Biochemist: This site on a bacterial DUF4440 domain-containing protein mixes methionines, aromatic rings and branched aliphatic side chains with polar and charged groups. How does a helical minibinder of 68 residues cover the greasy surface without stranding the polar atoms? Here are the sequences.

Target: MSNDEQAIRTLIDTWMSASRRGDTAVVLDLMTDDVVFMTPGRPPFGKVAFAAMSAQMQNVQMEGTAEIEELQVAGDWAFVRNHLNITIRPPGEAAPVHYAGYTLTILRKDASGRWRLSRDANLVAPKV

Starting binder: GKSLFEEFREFLESLIDTLGDSDDEVLKELREDFKKALDEFEKSDDNSEEAIKAFYEALYVLAQPFFI

Structural biologist: Every structure and outcome here is a computational prediction, judged at the interface, and none is measured. Each candidate is compared with the parent, the best design up to that point. Substitutions are always in the binder.

Biochemist: In the first helix, Ser14 grazes the target's Gln56, while Thr18 packs against it and hydrogen-bonds to it. Summarise what S14K/T18F does to binding.

Structural biologist: Reduced binding is predicted, with no reliable placement on the target. Phenylalanine cannot make threonine's hydrogen bond, which may matter, but the lysine could also be responsible.

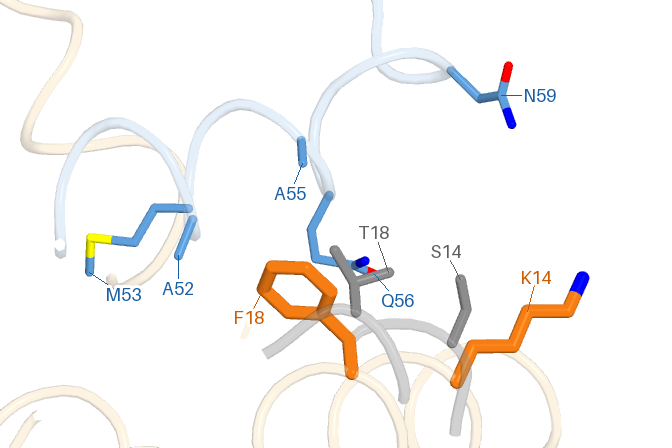
Close-up of S14K/T18F near target Met53, Gln56 and Asn59, with old side chains gray, new ones orange and target residues blue. The close-ups each come from a single predicted structure, whose polar contacts are dashed; some don't hold up in repeat predictions, and the text doesn't count them.

Biochemist: Pro65 rests on target Phe50 and Met53, and Phe66 on target Ser19, Met57, Met62 and Ile88. Is P65R/F66L harmful or helpful?

Structural biologist: Harmful, the prediction suggests, and the binding geometry becomes uncertain. I suspect arginine's charge suits that nonpolar patch poorly, though the two effects cannot be separated.

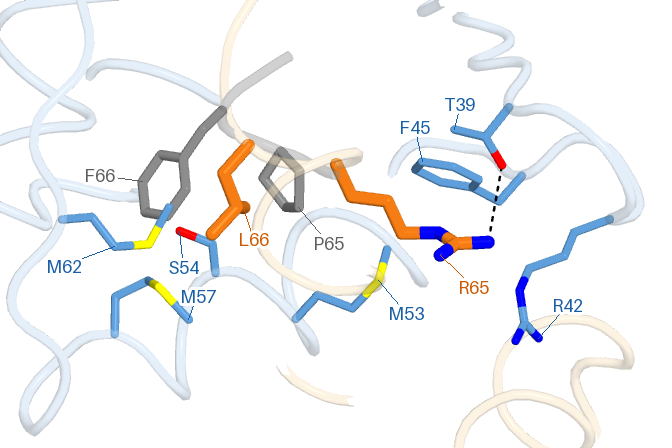
P65R/F66L with target Phe45, Met53, Met57 and Met62.

Biochemist: In the third helix, Leu62 touches target Met53 and Gln56, and Ala63 touches target Ile88. Should I expect L62F/A63L to boost binding?

Structural biologist: No, expect a decline. No convincing complex emerges. Both side chains stay hydrophobic but grow, so crowding is a plausible cause.

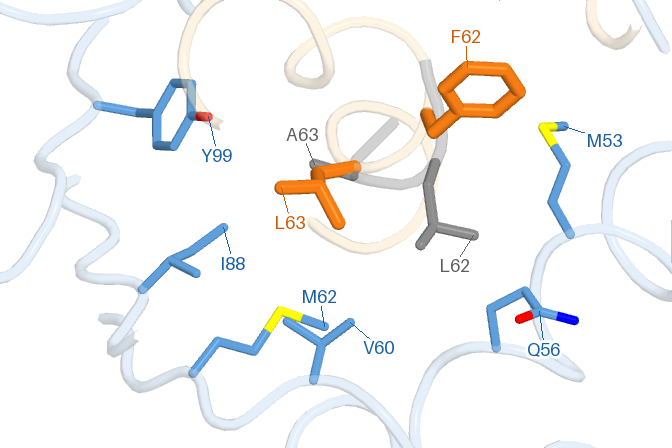
L62F/A63L with target Met53, Gln56 and Ile88.

Biochemist: Leu59 lies against target Ile88, Pro90 and Val97. The terminal Ile68 packs on target Trp15, Leu117 and Asp120, its backbone bonding to Asn82 and Thr103. Could L59K/I68E cost the binder some grip?

Structural biologist: Yes, the predicted grip loosens greatly, leaving no trustworthy pose. Both changes put charge into largely nonpolar surroundings, and the glutamate might also be repelled by target Asp120.

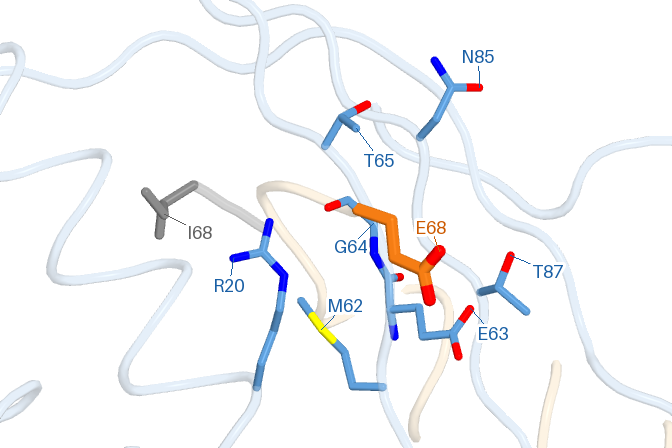
I68E, with the variant laid onto the parent's pose, near target Arg20, Met62 and Glu63.

Biochemist: Thr18 has that bond to target Gln56, and Val26, in the second helix, touches target Phe45. Tell me plainly whether T18S/V26F helps or harms.

Structural biologist: It helps in the model, and becomes the parent. Ser18 keeps the hydrogen bond, while Phe26 reaches target Arg42 and Met53 as well as Phe45. The ring probably covers surface that valine cannot, although serine may contribute.

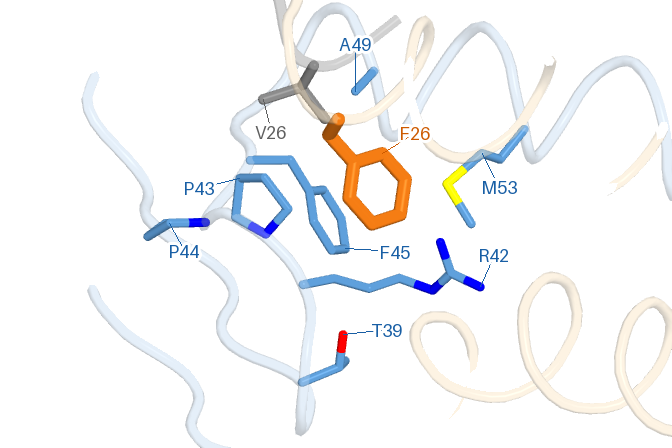
V26F with target Arg42, Phe45 and Met53.

Biochemist: Glu25 has no steady partner. Gln64 packs on target Thr39 and Asn122, bonding to the latter through side chain and backbone. What is the consequence of E25I/Q64N?

Structural biologist: Essentially unaltered predicted binding, so the parent stays. Ile25 picks up target Pro43, and the shorter Asn64 still bonds to Asn122 but leaves Thr39. Small gains and losses may cancel.

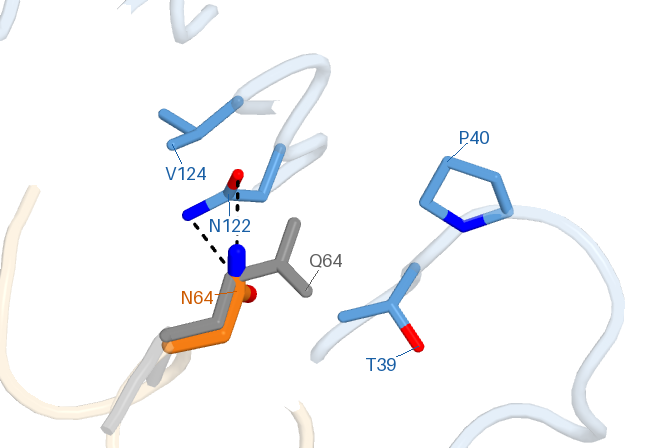
Q64N with target Thr39 and Asn122.

Biochemist: Take Gln64 again, along with Phe66, which now touches target Ser19, Phe50, Ser54, Met57 and Met62 and bonds through its backbone to Trp15 and Ser19. Is Q64S/F66N harmful or helpful?

Structural biologist: Neither, apparently, in the model, and it is not kept. Asn66 packs only on target Met62, yet both positions retain backbone hydrogen bonds. Those may matter more here than the side chains.

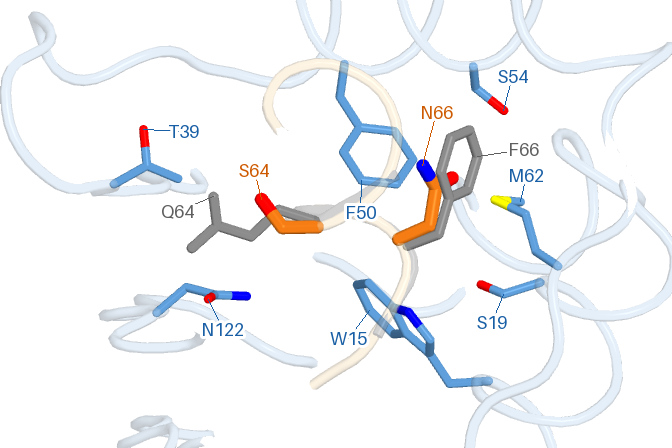
Q64S/F66N with target Trp15, Ser19, Met62 and Asn122.

Biochemist: Beside that same Phe66 stretch, Ile68 sits on target Trp15 and Leu117, with a backbone bond to Asn82. Should I expect a boost from F66P/I68A?

Structural biologist: No, expect a steep decline, with no dependable pose. Proline lacks an amide hydrogen and restricts the backbone, which could disrupt the bonding that asparagine preserves. Alanine also removes most of the terminal side chain.

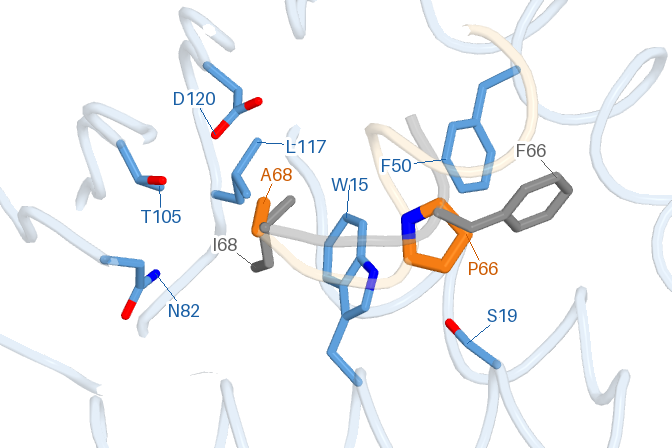
F66P/I68A with target Trp15, Ser19, Asn82 and Leu117.

Biochemist: Leu30 touches target Met53, and Leu59 touches target Val60, Ile88 and Pro90. Could L30Q/L59Y weaken the grip?

Structural biologist: Yes, the modelled grip is far looser. Gln30 bonds to target Arg42 but gives up Met53. Tyr59 contacts target Met57 and Val60, leaving Ile88 and Pro90, and the binder's Tyr60 loses its bond to the target's Val124 backbone. The new polar contact seems a poor trade for aliphatic packing.

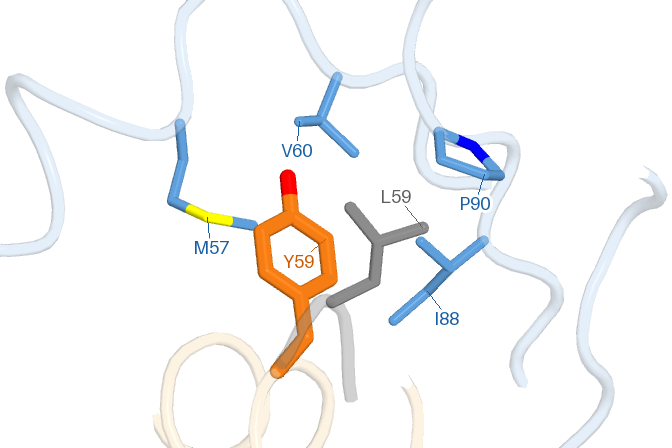
L59Y with target Met57, Val60, Ile88 and Pro90.

Biochemist: Asp33 forms a salt bridge with target Arg42, and Ala63 sits against target Ile88. Plainly, does D33N/A63K help or harm?

Structural biologist: It harms predicted binding badly. Neutral Asn33 hardly reaches Arg42, and Lys63 still meets Ile88, bringing bulk and charge to a nonpolar spot. Either could explain it, though both enlargements of Ala63 accompany losses.

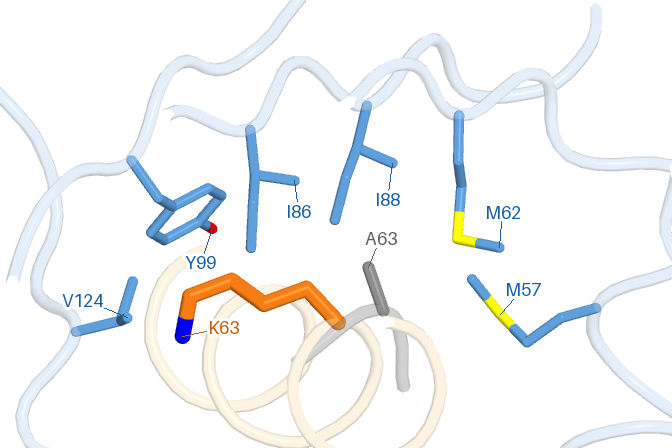
A63K with target Ile86, Ile88 and Tyr99.

Biochemist: Glu7 only brushes target Pro91 and Gly92, while Pro65 packs on target Phe45, Phe50 and Met53. Sum up E7H/P65V.

Structural biologist: Greatly enhanced binding is predicted, making this the parent. His7 settles onto Pro91 and Gly92, Val65 keeps proline's partners, and the binder's Ser14 gains bonds to target Gln56 and Asn59. Valine may relieve backbone strain at the helix end while staying nonpolar, but the credit belongs to the pair.

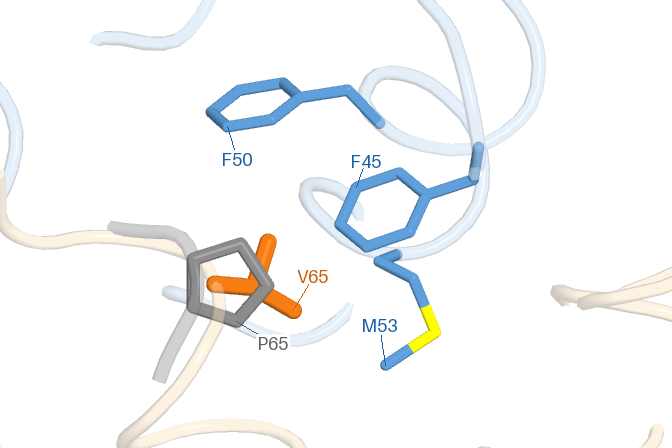
P65V with target Phe45, Phe50 and Met53.

Biochemist: Phe26 covers target Arg42, Phe45 and Met53, and Ile68 still rests on target Trp15 and Leu117. Is F26A/I68D harmful or helpful?

Structural biologist: Very harmful, by the prediction. Ala26 retains only Phe45. Asp68 keeps the backbone bond to target Asn82, but leaves Leu117 and sits close to target Asp120. Lost packing and repulsion between like charges probably both count.

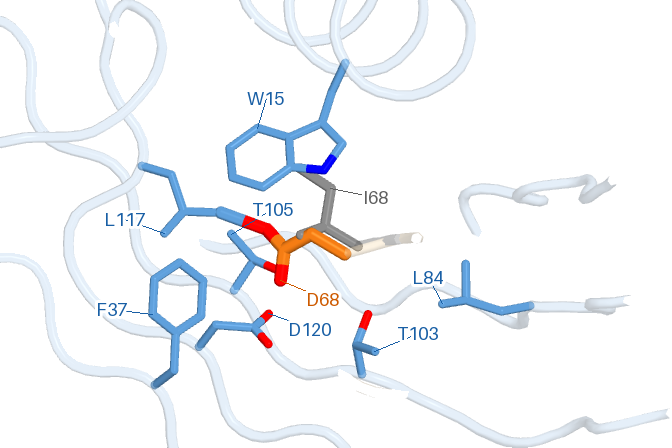
I68D with target Trp15, Leu117 and Asp120.

Biochemist: Leu30 now packs on target Arg42 and Met53, and Leu59 on target Ile88 and Pro90. Should I expect L30V/L59I to boost binding?

Structural biologist: Yes, a boost is predicted, and this becomes the parent. Val30 keeps the same partners, while Ile59 only skims its neighbours. The binder's Phe8 gains target Pro90 and Pro91, but Ser18 loses its bond to target Gln56. The local contacts do not explain the gain; the helices may seat differently.

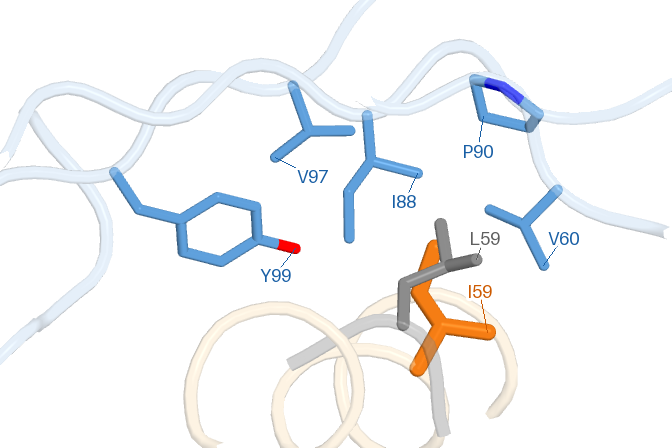
L59I with target Ile88, Pro90 and Tyr99.

Biochemist: Tyr60 lies across target Tyr99, Val124, Ala125 and Pro126, bonding to the Val124 backbone. Val61 touches target Arg42 and Met53. Could Y60R/V61P cost some grip?

Structural biologist: Yes, a great deal, as modelled. Arg60 keeps the bond but packs only on Tyr99, Pro61 loses Met53, and the first helix sheds contacts with target Pro91 and Gly92. The missing ring may matter, and proline could distort the third helix.

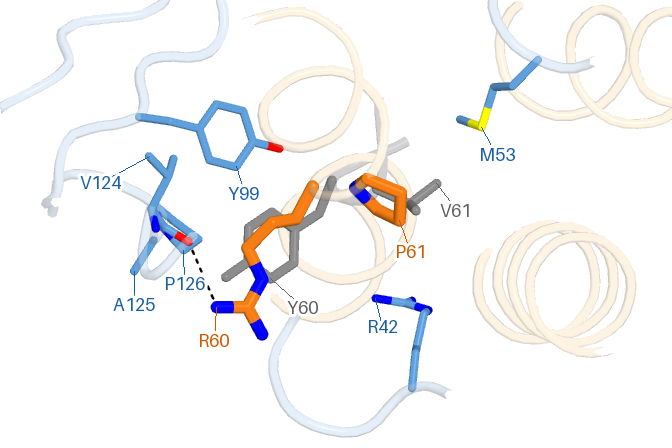
Y60R/V61P with target Arg42, Met53, Tyr99, Val124 and Pro126.

Biochemist: Leu4 touches target Gly92 and Ala94, and Glu57 has no lasting contact. Does L4E/E57D help or harm?

Structural biologist: Neither, really, in the prediction, so the parent stands. Glu4 bonds to the backbone of target Glu93 and Ala94, while Asp57 remains unengaged. At this probably exposed edge, the new bonds may simply replace bonds to water.

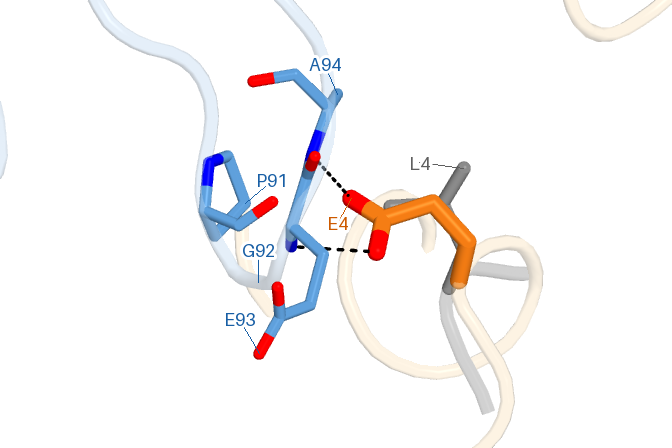
L4E with target Gly92, Glu93 and Ala94.

Biochemist: Glu29 forms a salt bridge with target Arg42 and touches Pro43. Ile68 has its contacts with target Trp15 and Leu117. Summarise E29L/I68T.

Structural biologist: Computed binding is about unchanged, and the parent is retained. Leu29 keeps Pro43 without the salt bridge. Thr68 preserves isoleucine's contacts and adds bonds to target Thr105 and Asp120. Its branched, uncharged side chain seems to fit, though a gain there could mask a loss at 29.

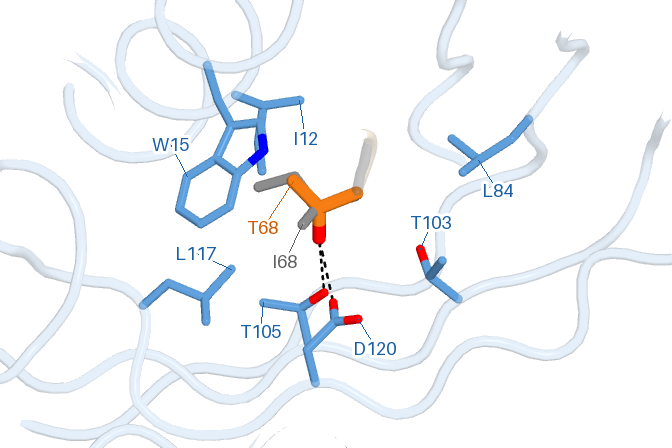
I68T with target Trp15, Thr105, Leu117 and Asp120.

Biochemist: Ile59 lightly touches target Ile88, Pro90 and Tyr99. Phe67 packs among target Met16, Ser19, Arg20, Met62, Glu63, Gly64 and Ile86. Is I59L/F67Y harmful or helpful?

Structural biologist: Apparently neither, as modelled, so it is not adopted. Leu59 regains Ile88 and Pro90, and Tyr67 keeps phenylalanine's partners, its hydroxyl adding no evident bond. This hints that the earlier gain owes more to Val30 than Ile59, without proving it.

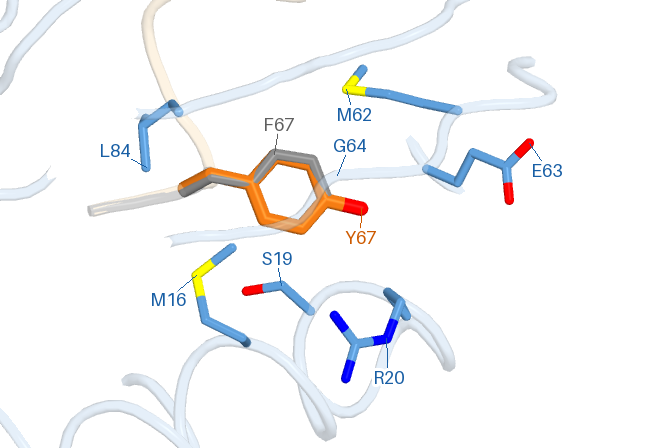
F67Y with target Met16, Ser19, Arg20 and Met62.

Biochemist: With Phe26 on target Arg42, Phe45 and Met53, and Ile68 on target Trp15 and Leu117, should I expect F26S/I68Y to boost binding?

Structural biologist: No, expect a large decline. Ser26 touches only Phe45. Tyr68 spreads onto target Ile12, Thr105 and Asp120, but loses the backbone bond to Asn82, perhaps because its bulk displaces the terminus. Both candidates that shrink Phe26 fare badly, but both also alter Ile68.

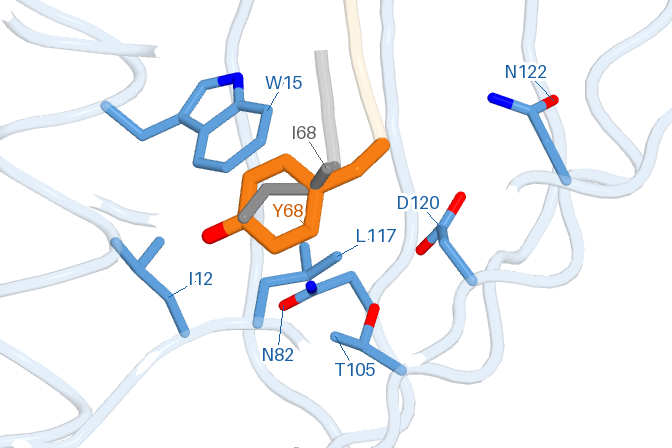
I68Y with target Ile12, Trp15, Asn82, Leu117 and Asp120.

Biochemist: Which design comes out best overall?

Structural biologist: The parent carrying E7H/T18S/V26F/L30V/L59I/P65V. It is predicted to bind far better than the start, with a confidently modelled interface.

Final binder: GKSLFEHFREFLESLIDSLGDSDDEFLKEVREDFKKALDEFEKSDDNSEEAIKAFYEAIYVLAQVFFI

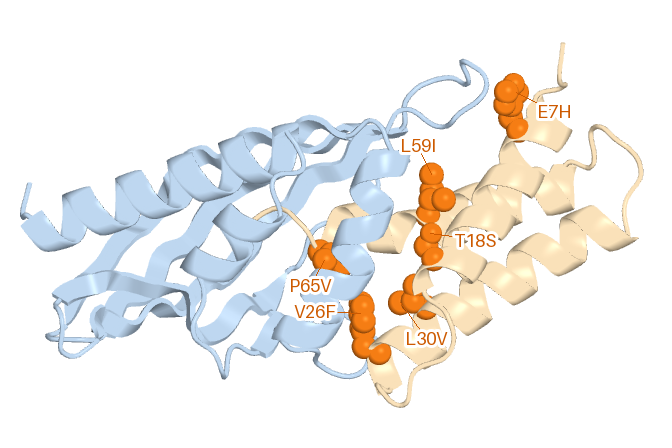
The whole final complex, with the target pale blue, the binder pale orange and side chains that differ from the start as orange spheres.

Biochemist: So what does this target want from a binder?

Structural biologist: The predictions favor nonpolar cover around target Phe45, Phe50 and Met53, supplied by an aromatic ring at binder position 26 and compact aliphatic residues at 30, 61 and 65. Asp33 pairs with target Arg42. The binder's His7, Phe8 and Phe11 meet the target loop around Pro91, and Tyr60 covers target Tyr99 and Val124 to Pro126. Position 59 suits leucine or isoleucine, and 63 seems best kept small.

At the binder's tail, they favor backbone hydrogen bonds from 64, 66 and 68 to target Asn122, Trp15, Ser19 and Asn82. Smaller polar side chains are tolerated at 64 and 66, while 67 takes phenylalanine or tyrosine, and 68 isoleucine or threonine.

The changes to avoid are charge at 59, 63 or 65, extra bulk at 62 or 63, proline at 61 or 66, and an acidic, tiny or aromatic residue at 68. Since every candidate changes a pair of residues, each of these preferences remains an inference.